The target is bacterial ketosteroid isomerase.

Target sequence: MTNLEKSTTLLKQAYAAFNARDMEGALSTMHADVEWPNGMEGGTVHGHEGVREYWTRQWGMINPHVGPVSFELDSSGSVVVGVHQVVRDLSGKILLDRMVQHVYSVKEGLIQSMTIRD

Starting minibinder: DDEAESEEELWAELREIRAAAEEIRRNGASPKERRDLFREMVEFSERARNPELQKRLLRLFKEVFGFPV

Co-folded model of the target and the binder:
């Protein structure tokens, strides 16, 4: 199985857990010292506790959904994911509906970092 | 009068939200300031039933905030 195939399986698991609000399932795809972007407040959060705190605040204000539609390796070995992102408020109104890219560093079968690219 | 908001008041509030967003773009903001604006915009969306207000708010969301994951 190729490295891209392994990373795709891992990342699909991560997106499915996030969309299901399965906090611990999503965190289990990440290294303990993961670097994760804080798209709501700026900057990055660090580690499982940082991500947990950020997602808890996020899910208390909005209902995001992130649908991966493509997976590619770039020249540096990062995994570039094409994502259809829909964010609704808690009443269900769409606040955002767009395509974005998520760029992952995957190390030893776990997510080490992610960055968001337009 | 009491809790009812006129359309004029809603448009004025949207203008203030836009100004705050533009200030953040120009000068940056702390994580708390960005979170507070984000929350304010979400809460405004619940009150802004006029489709044109909703459309303008959505555009502002796209311009200022990307990407809560």
């Amino acid at each position: 199985m190729t490295n891209l195939e392994k990373s795709t399986t891992l990342l699909k698991q991560a997106y499915a857990a996030f969309n299901a609000r399965d906090m611990e399932g999503a965190l289990s795809t990440m290294h303990a010292d993961v670097e994760w972007p804080n798209g709501m407040e700026g900057g990055t959060v660090h580690g499982h506790e940082g991500v947990r705190e950020y997602w808890t605040r996020q899910w208390g204000m909005i209902n995001p959904h992130v649908g991966p539609v493509s997976f590619e390796l770039d020249s540096s070995g990062s995994v570039v994911v094409g994502v259809h992102q829909v964010v609704r408020d808690l009443s269900g109104k769409i606040l955002l509906d767009r395509m974005v890219q998520h760029v992952y560093s995957v190390k030893e079968g776990l997510i080490q970092s992610m960055t968001i690219r337009d | 009068d009491d809790e009812a908001e006129s359309e004029e008041e809603l448009w004025a509030e949207l203008r203030e939200i836009r100004a705050a967003a533009e200030e953040i773009r120009r000068n940056g903001a702390s994580p708390k300031e960005r979170r507070d604006l984000f929350r304010e915009m979400v809460e405004f969306s619940e009150r802004a039933r006029n489709p044109e207000l909703q459309k303008r708010l959505l555009r502002l969301f796209k311009e200022v905030f990307g990407f809560p994951v």

Every judgement of binding here comes from a prediction, and the structures, too, are computed rather than measured.

The first trial makes the binder substitutions R39M, F65I and V69L. R39 rests on target M61, F65 grazes target G39 and M40, and the terminal V69 sits against target W36, H102 and M114, anchored by backbone hydrogen bonds. The variant ranks worse than the starting design and is dropped. It cannot be placed reliably on the target, so the cause is unclear.

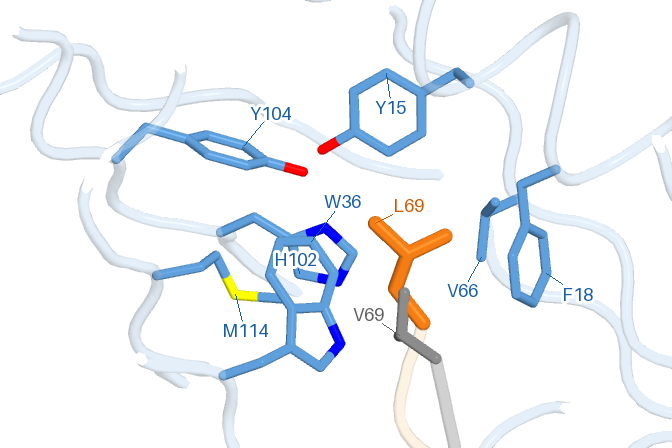
V69L near target F18, W36 and H102, with the old side chain gray, the new one orange and target residues blue. Throughout, dashed lines are the polar contacts of just the one model drawn; some don't hold up in repeat predictions, and the text doesn't count them.

The second trial pairs F61A, which removes a ring lying on target L95, with V69M at the terminal anchor. Predicted binding is worse, and no dependable pose emerges. Lost hydrophobic contact at position 61 may contribute, but neither substitution is tested alone.

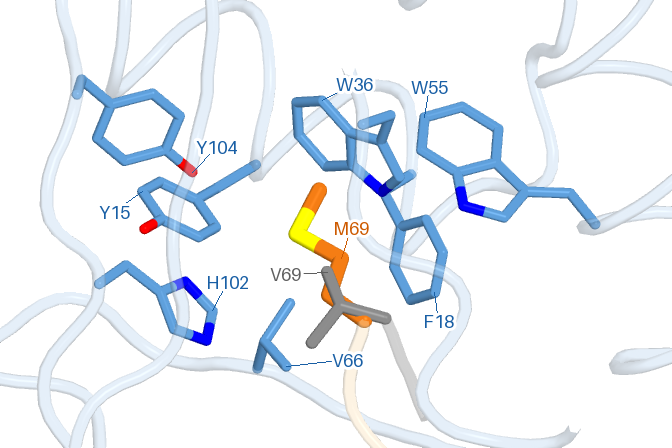
V69M near target F18, W36 and W55.

Next come R35K and P68Q. R35, in helix 2, forms a salt bridge with target E41, while P68, in the tail, touches target M40, Q58 and I62. This design also ranks worse than the start. Lysine keeps the charge and glutamine should loosen the backbone, but the pose is too uncertain to show what matters.

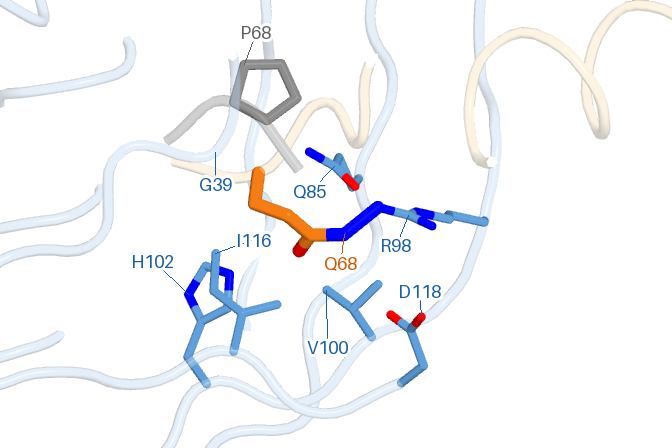
P68Q near target G39, Q85 and R98.

Trial 4 combines S30N, at a loop residue skimming target E41, with V69Y, at the valine beside target W36. The ranking is about the same, so the starting design stays. N30 has no lasting contact, while Y69 reaches target Y15 and F18 and hydrogen-bonds to Y104. The pocket appears to accept a ring, though binder K62 loses its contact with target L96.

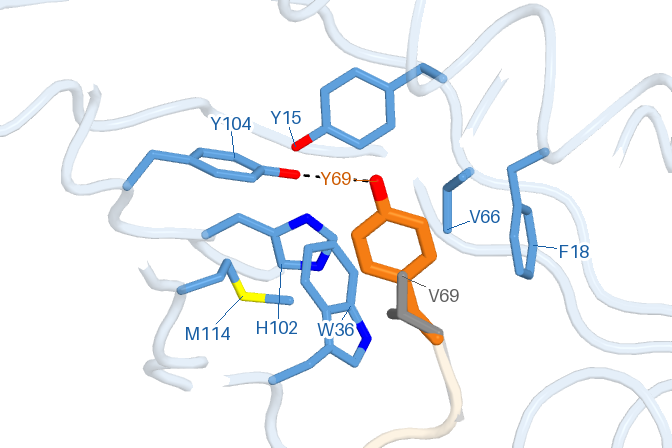
V69Y among target Y15, F18, W36 and Y104.

In trial 5, P31Y replaces a proline that brushes target E41, and K62L a helix 3 lysine lying against target L96. The pair is predicted to bind worse. Without a trustworthy pose, the contacts offer no explanation.

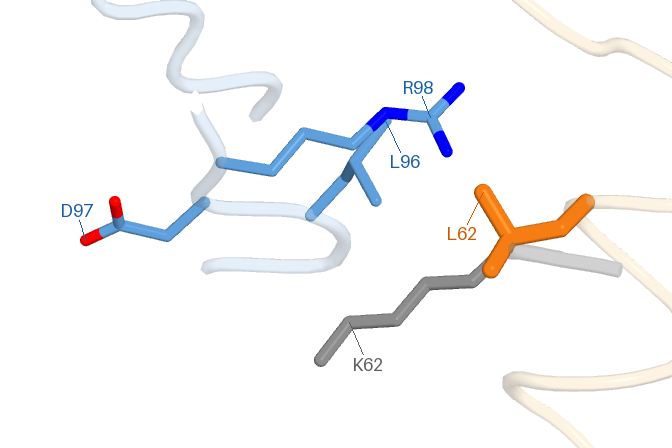
K62L near target L96, D97 and R98.

Trial 6 introduces S30E, at the fringe of target E41, and F61W, at the ring over target L95. Predicted binding hardly changes, and neither is kept. E30 makes no stable contact and W61 still covers L95, suggesting that a larger ring can do the same job.

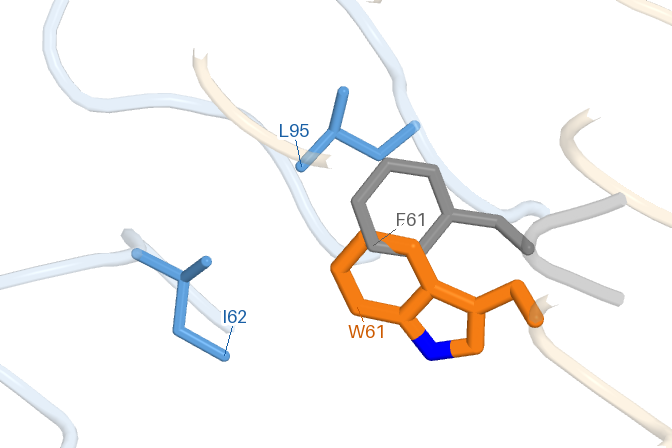
F61W beside target I62 and L95.

Trial 7 makes E46M, K62R and F67H. E46 lies near the like-charged target D89, K62 touches target L96, and F67 only skims target G39, Q85, R98 and I116. The result ranks far better and becomes the best design so far. M46 now rests on D89, R62 touches both L96 and R98 despite the latter's positive charge, and H67 hydrogen-bonds to Q85 and R98. Relief of acid–acid repulsion and the new polar bonds probably help, though their shares cannot be separated.

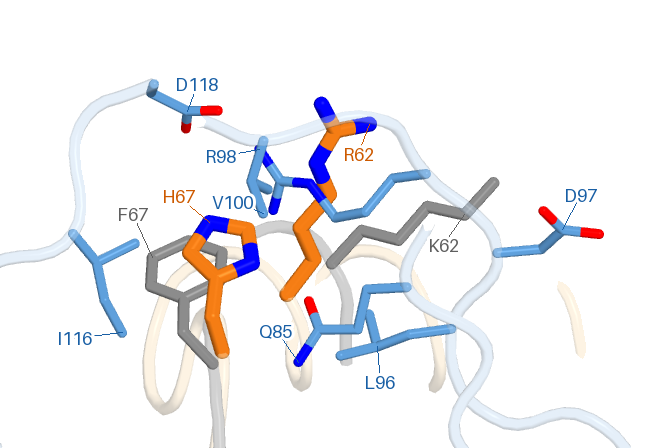
F67H and K62R with target Q85, L96, R98 and I116.

Building on that design, trial 8 tests L58W and V69N. L58 contacts target L95, and V69 nestles among target F18, W36, V66, H102 and M114. The variant is predicted to bind far worse. W58 adds contact with target I94, but N69 has no steady hold on the target. A polar amide is probably a poor match for this largely hydrophobic pocket.

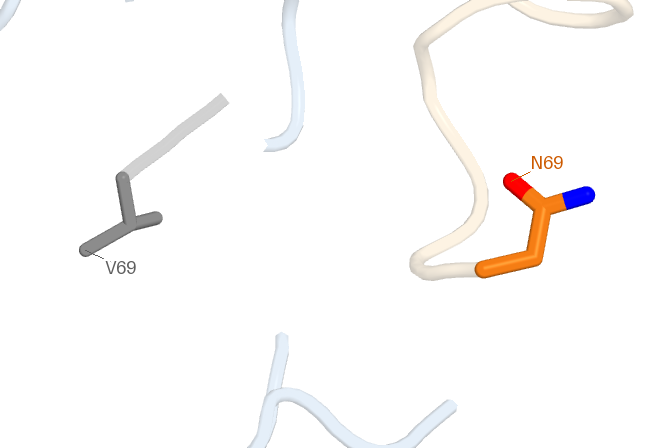
V69N, with the old binder laid onto the new pose and no target residue close enough to draw.

Trial 9 joins F61Y, at the ring touching target L95 and L96, to V69L in the same terminal pocket. It ranks far worse than the best design so far and yields no reliable pose. Both designs carrying V69L have lost ground, but each has other substitutions that could be responsible.

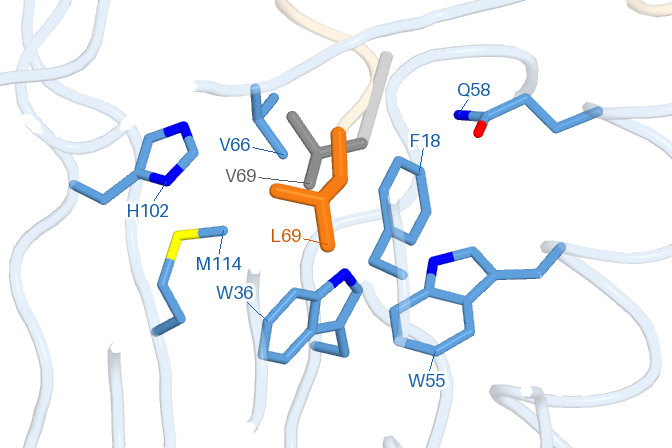
V69L near target F18, W36, H102 and M114.

Trial 10 alters helix 3 with F61L, R62E and F65L. The old side chains meet target L95 and L96, L96 and R98, and M40, respectively. Binding is predicted to be far worse, and the binder's placement is uncertain. Glutamate might be expected to suit R98, but any benefit may be outweighed by the loss of two aromatic rings.

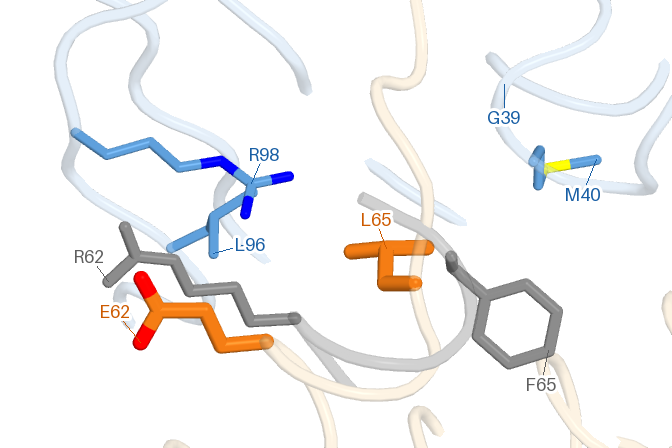
R62E and F65L near target M40, L96 and R98.

Three tyrosines enter in trial 11: R34Y, Q54Y and F65Y. R34 lies along target E41 and G42, Q54 against target K93, and F65 on target M40. The design ranks far worse. Binder Y54 gains a hydrogen bond to the backbone of target I94 and Y65 stays on M40, but Y34 loses G42 and binder H67 no longer rests on target R98. These modest shifts do not clearly explain so large a drop.

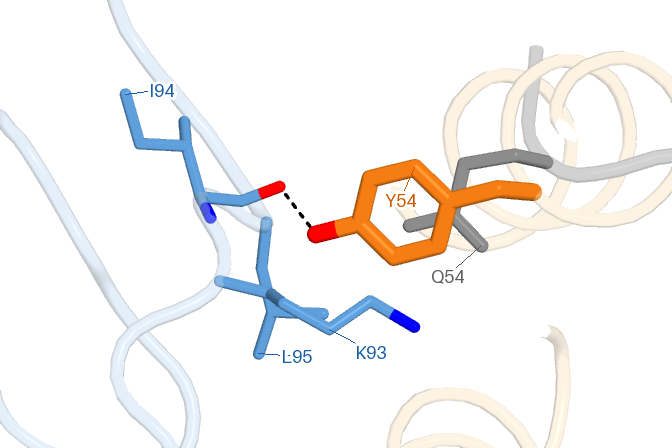
Q54Y beside target K93, I94 and L95.

Trial 12 changes two loop residues, A48S and P68I. A48 scarcely reaches target K93, while P68 touches target I62 and makes a backbone hydrogen bond to target Q85. Predicted to bind far better, this becomes the best design so far. S48 forms a backbone hydrogen bond to K93, and I68 keeps the Q85 bond while settling against target G39 and Q58. Binder R34, S45 and G66 also gain hydrogen bonds to target G39, D89 and R98, respectively, so the pair may help the whole binder seat itself.

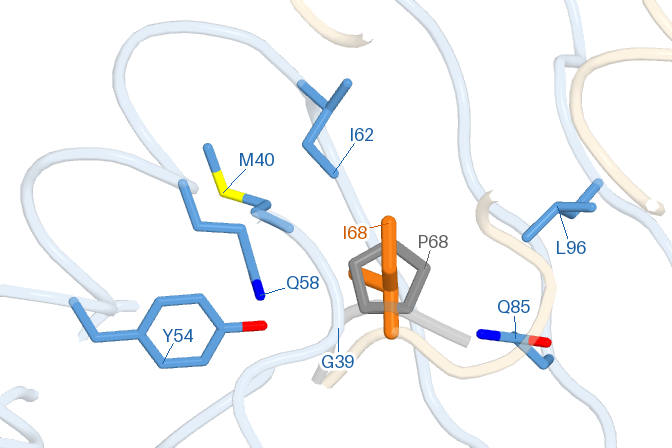
P68I among target G39, Q58, I62 and Q85.

In trial 13 the substitutions are M46K and H67R. M46 lies over target D89, L90 and S91, and H67 now hydrogen-bonds to target D118 and the I116 backbone. The ranking barely moves, and neither is adopted. K46 touches D89 and R67 forms a salt bridge with D118, but binder S45 loses its hydrogen bonds, which may offset the better charge pairing.

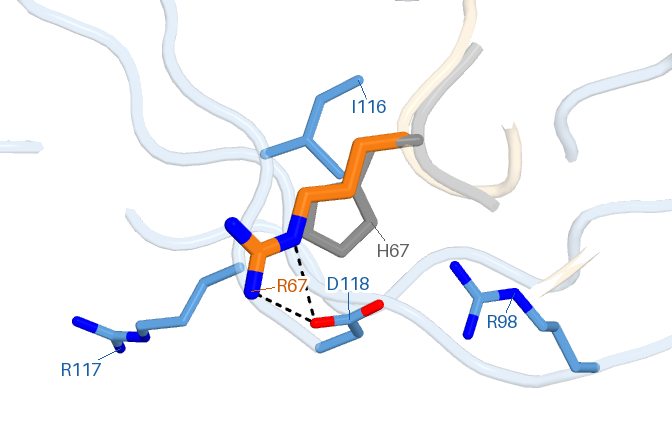
H67R near target I116, R117 and D118.

Trial 14 brings V42I, S45A and F65W. V42 touches target I62, S45 hydrogen-bonds to target D89 and K93, and F65 leans on target M40. This combination ranks far worse. I42 shifts to target L95 and W65 bonds to the M40 backbone, but A45 lacks the hydroxyl for D89, and binder R34, S48 and H67 lose hydrogen bonds too. The missing hydroxyl or the added bulk could be disturbing the fit.

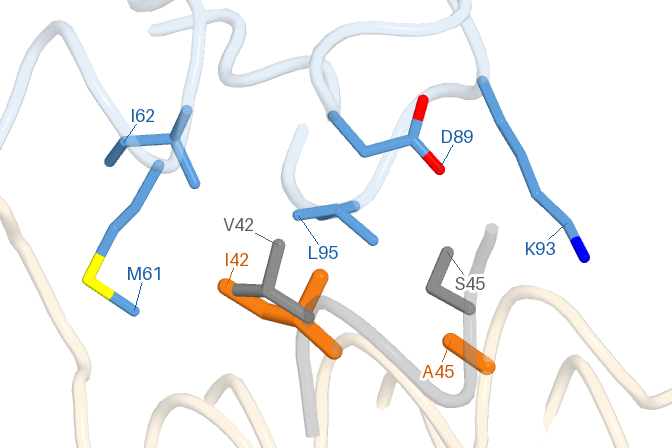
V42I and S45A with target I62, D89, K93 and L95.

Trial 15 makes F38L and L58Q. F38 contacts target M40, M61 and I62, and L58 contacts target I94 and L95. The variant ranks better and is carried forward. Binder Q58 keeps both neighbours and adds a hydrogen bond to the I94 backbone. L38 gives up I62, while binder R34 and R35 gain contact with M40. The new bond, a closer approach of helix 2, or both may account for the gain.

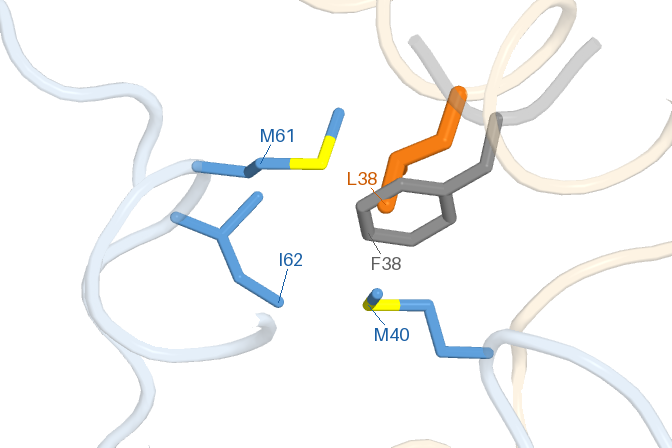
F38L beside target M40, M61 and I62.

Trial 16 tests P31G, at a proline now resting on target E41, and E43R, at a residue with no regular target partner. Predicted binding is essentially unchanged, so both are set aside. G31 only grazes E41 and R43 stays free, suggesting that the proline contact matters little.

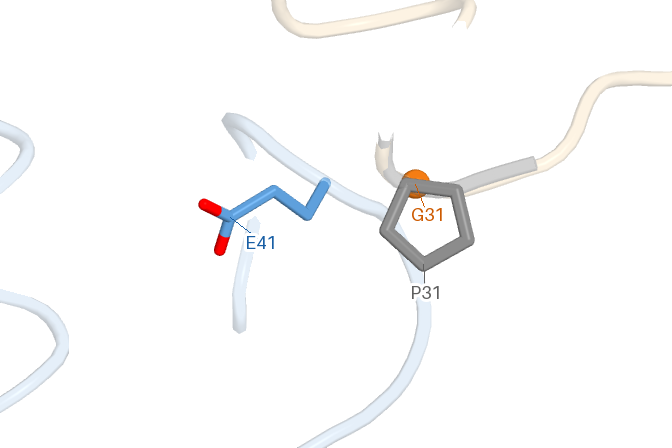
P31G next to target E41.

In trial 17, R25L, E40K and R56Q change one residue in each helix, none in steady contact with the target. The variant ranks about level with the best design so far and is not kept. The new side chains also stay off the interface, which probably explains the indifference.

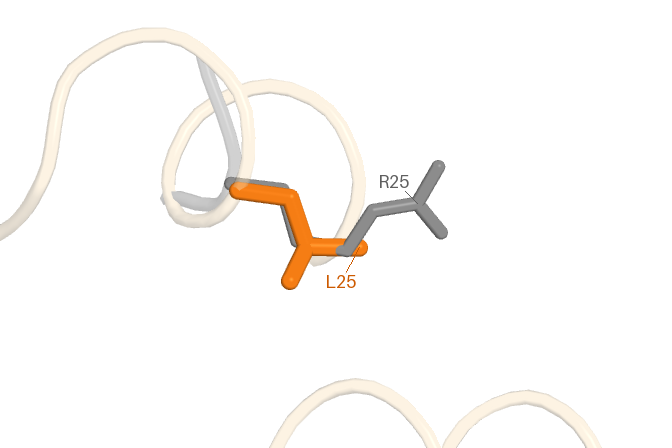
R25L, with no target residue close enough to draw.

Trial 18 makes S30T in a loop and L53Q in helix 3, neither of which replaces a persistent target contact. The design is predicted to bind about as well and is not adopted. Neither new residue engages the target, so little change would be expected.

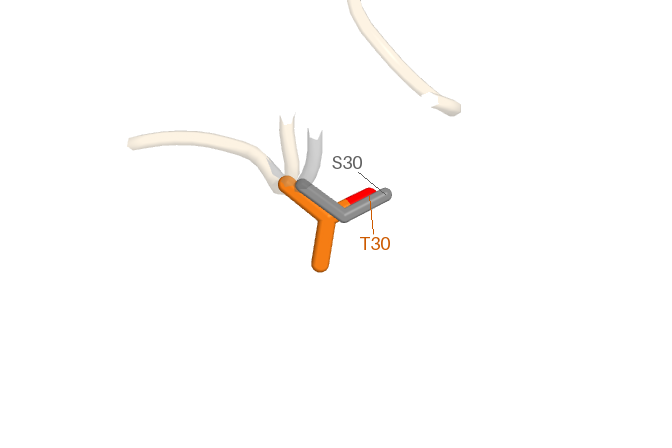
S30T, with no target residue within drawing range.

The best design overall comes from trial 15. It carries F38L, E46M, A48S, L58Q, K62R, F67H and P68I, has a confidently modelled interface, and is predicted to bind far better than the start.

Final sequence: DDEAESEEELWAELREIRAAAEEIRRNGASPKERRDLLREMVEFSMRSRNPELQKRLQRLFREVFGHIV

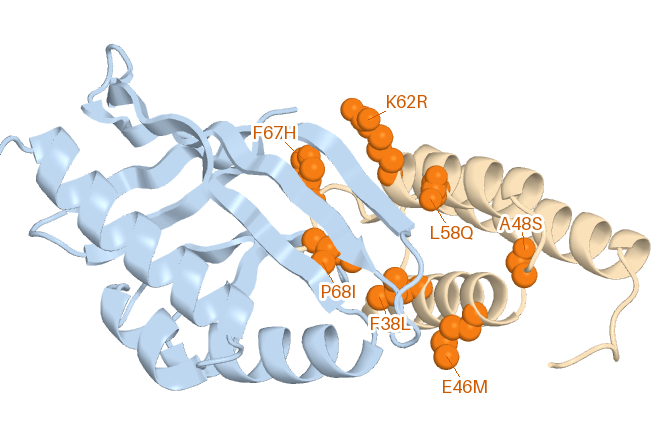
The final complex, with the target pale blue, the binder pale orange and side chains that differ from the start as orange spheres.

Against this target, the predictions favor a tail that combines hydrophobic contact with hydrogen bonds. Binder V69 occupies the pocket of target F18, W36 and H102, I68 lies against target G39, M40, Q58 and I62, and H67 bonds to target D118, while the tail's backbone engages target Q85 and R98. Along target D89 to I94, they favor uncharged partners: binder M46 for packing, and S45, S48, Q54 and Q58 for hydrogen bonds. Target L95 and L96 are covered by binder F61, with R62 alongside. Target M40 takes the hydrophobic binder residues L38 and F65, and target E41 takes binder R34 and R35.

The predictions argue against an acid facing target D89, a small polar residue at binder position 69, loss of the S45 hydroxyl, and removal of the rings at 61 and 65. Every design that replaces F65 ranks worse, as do those with leucine or methionine at 69, whereas tyrosine at 69 and tryptophan at 61 appear tolerated. Because substitutions always come in groups, each of these single-position preferences remains an inference.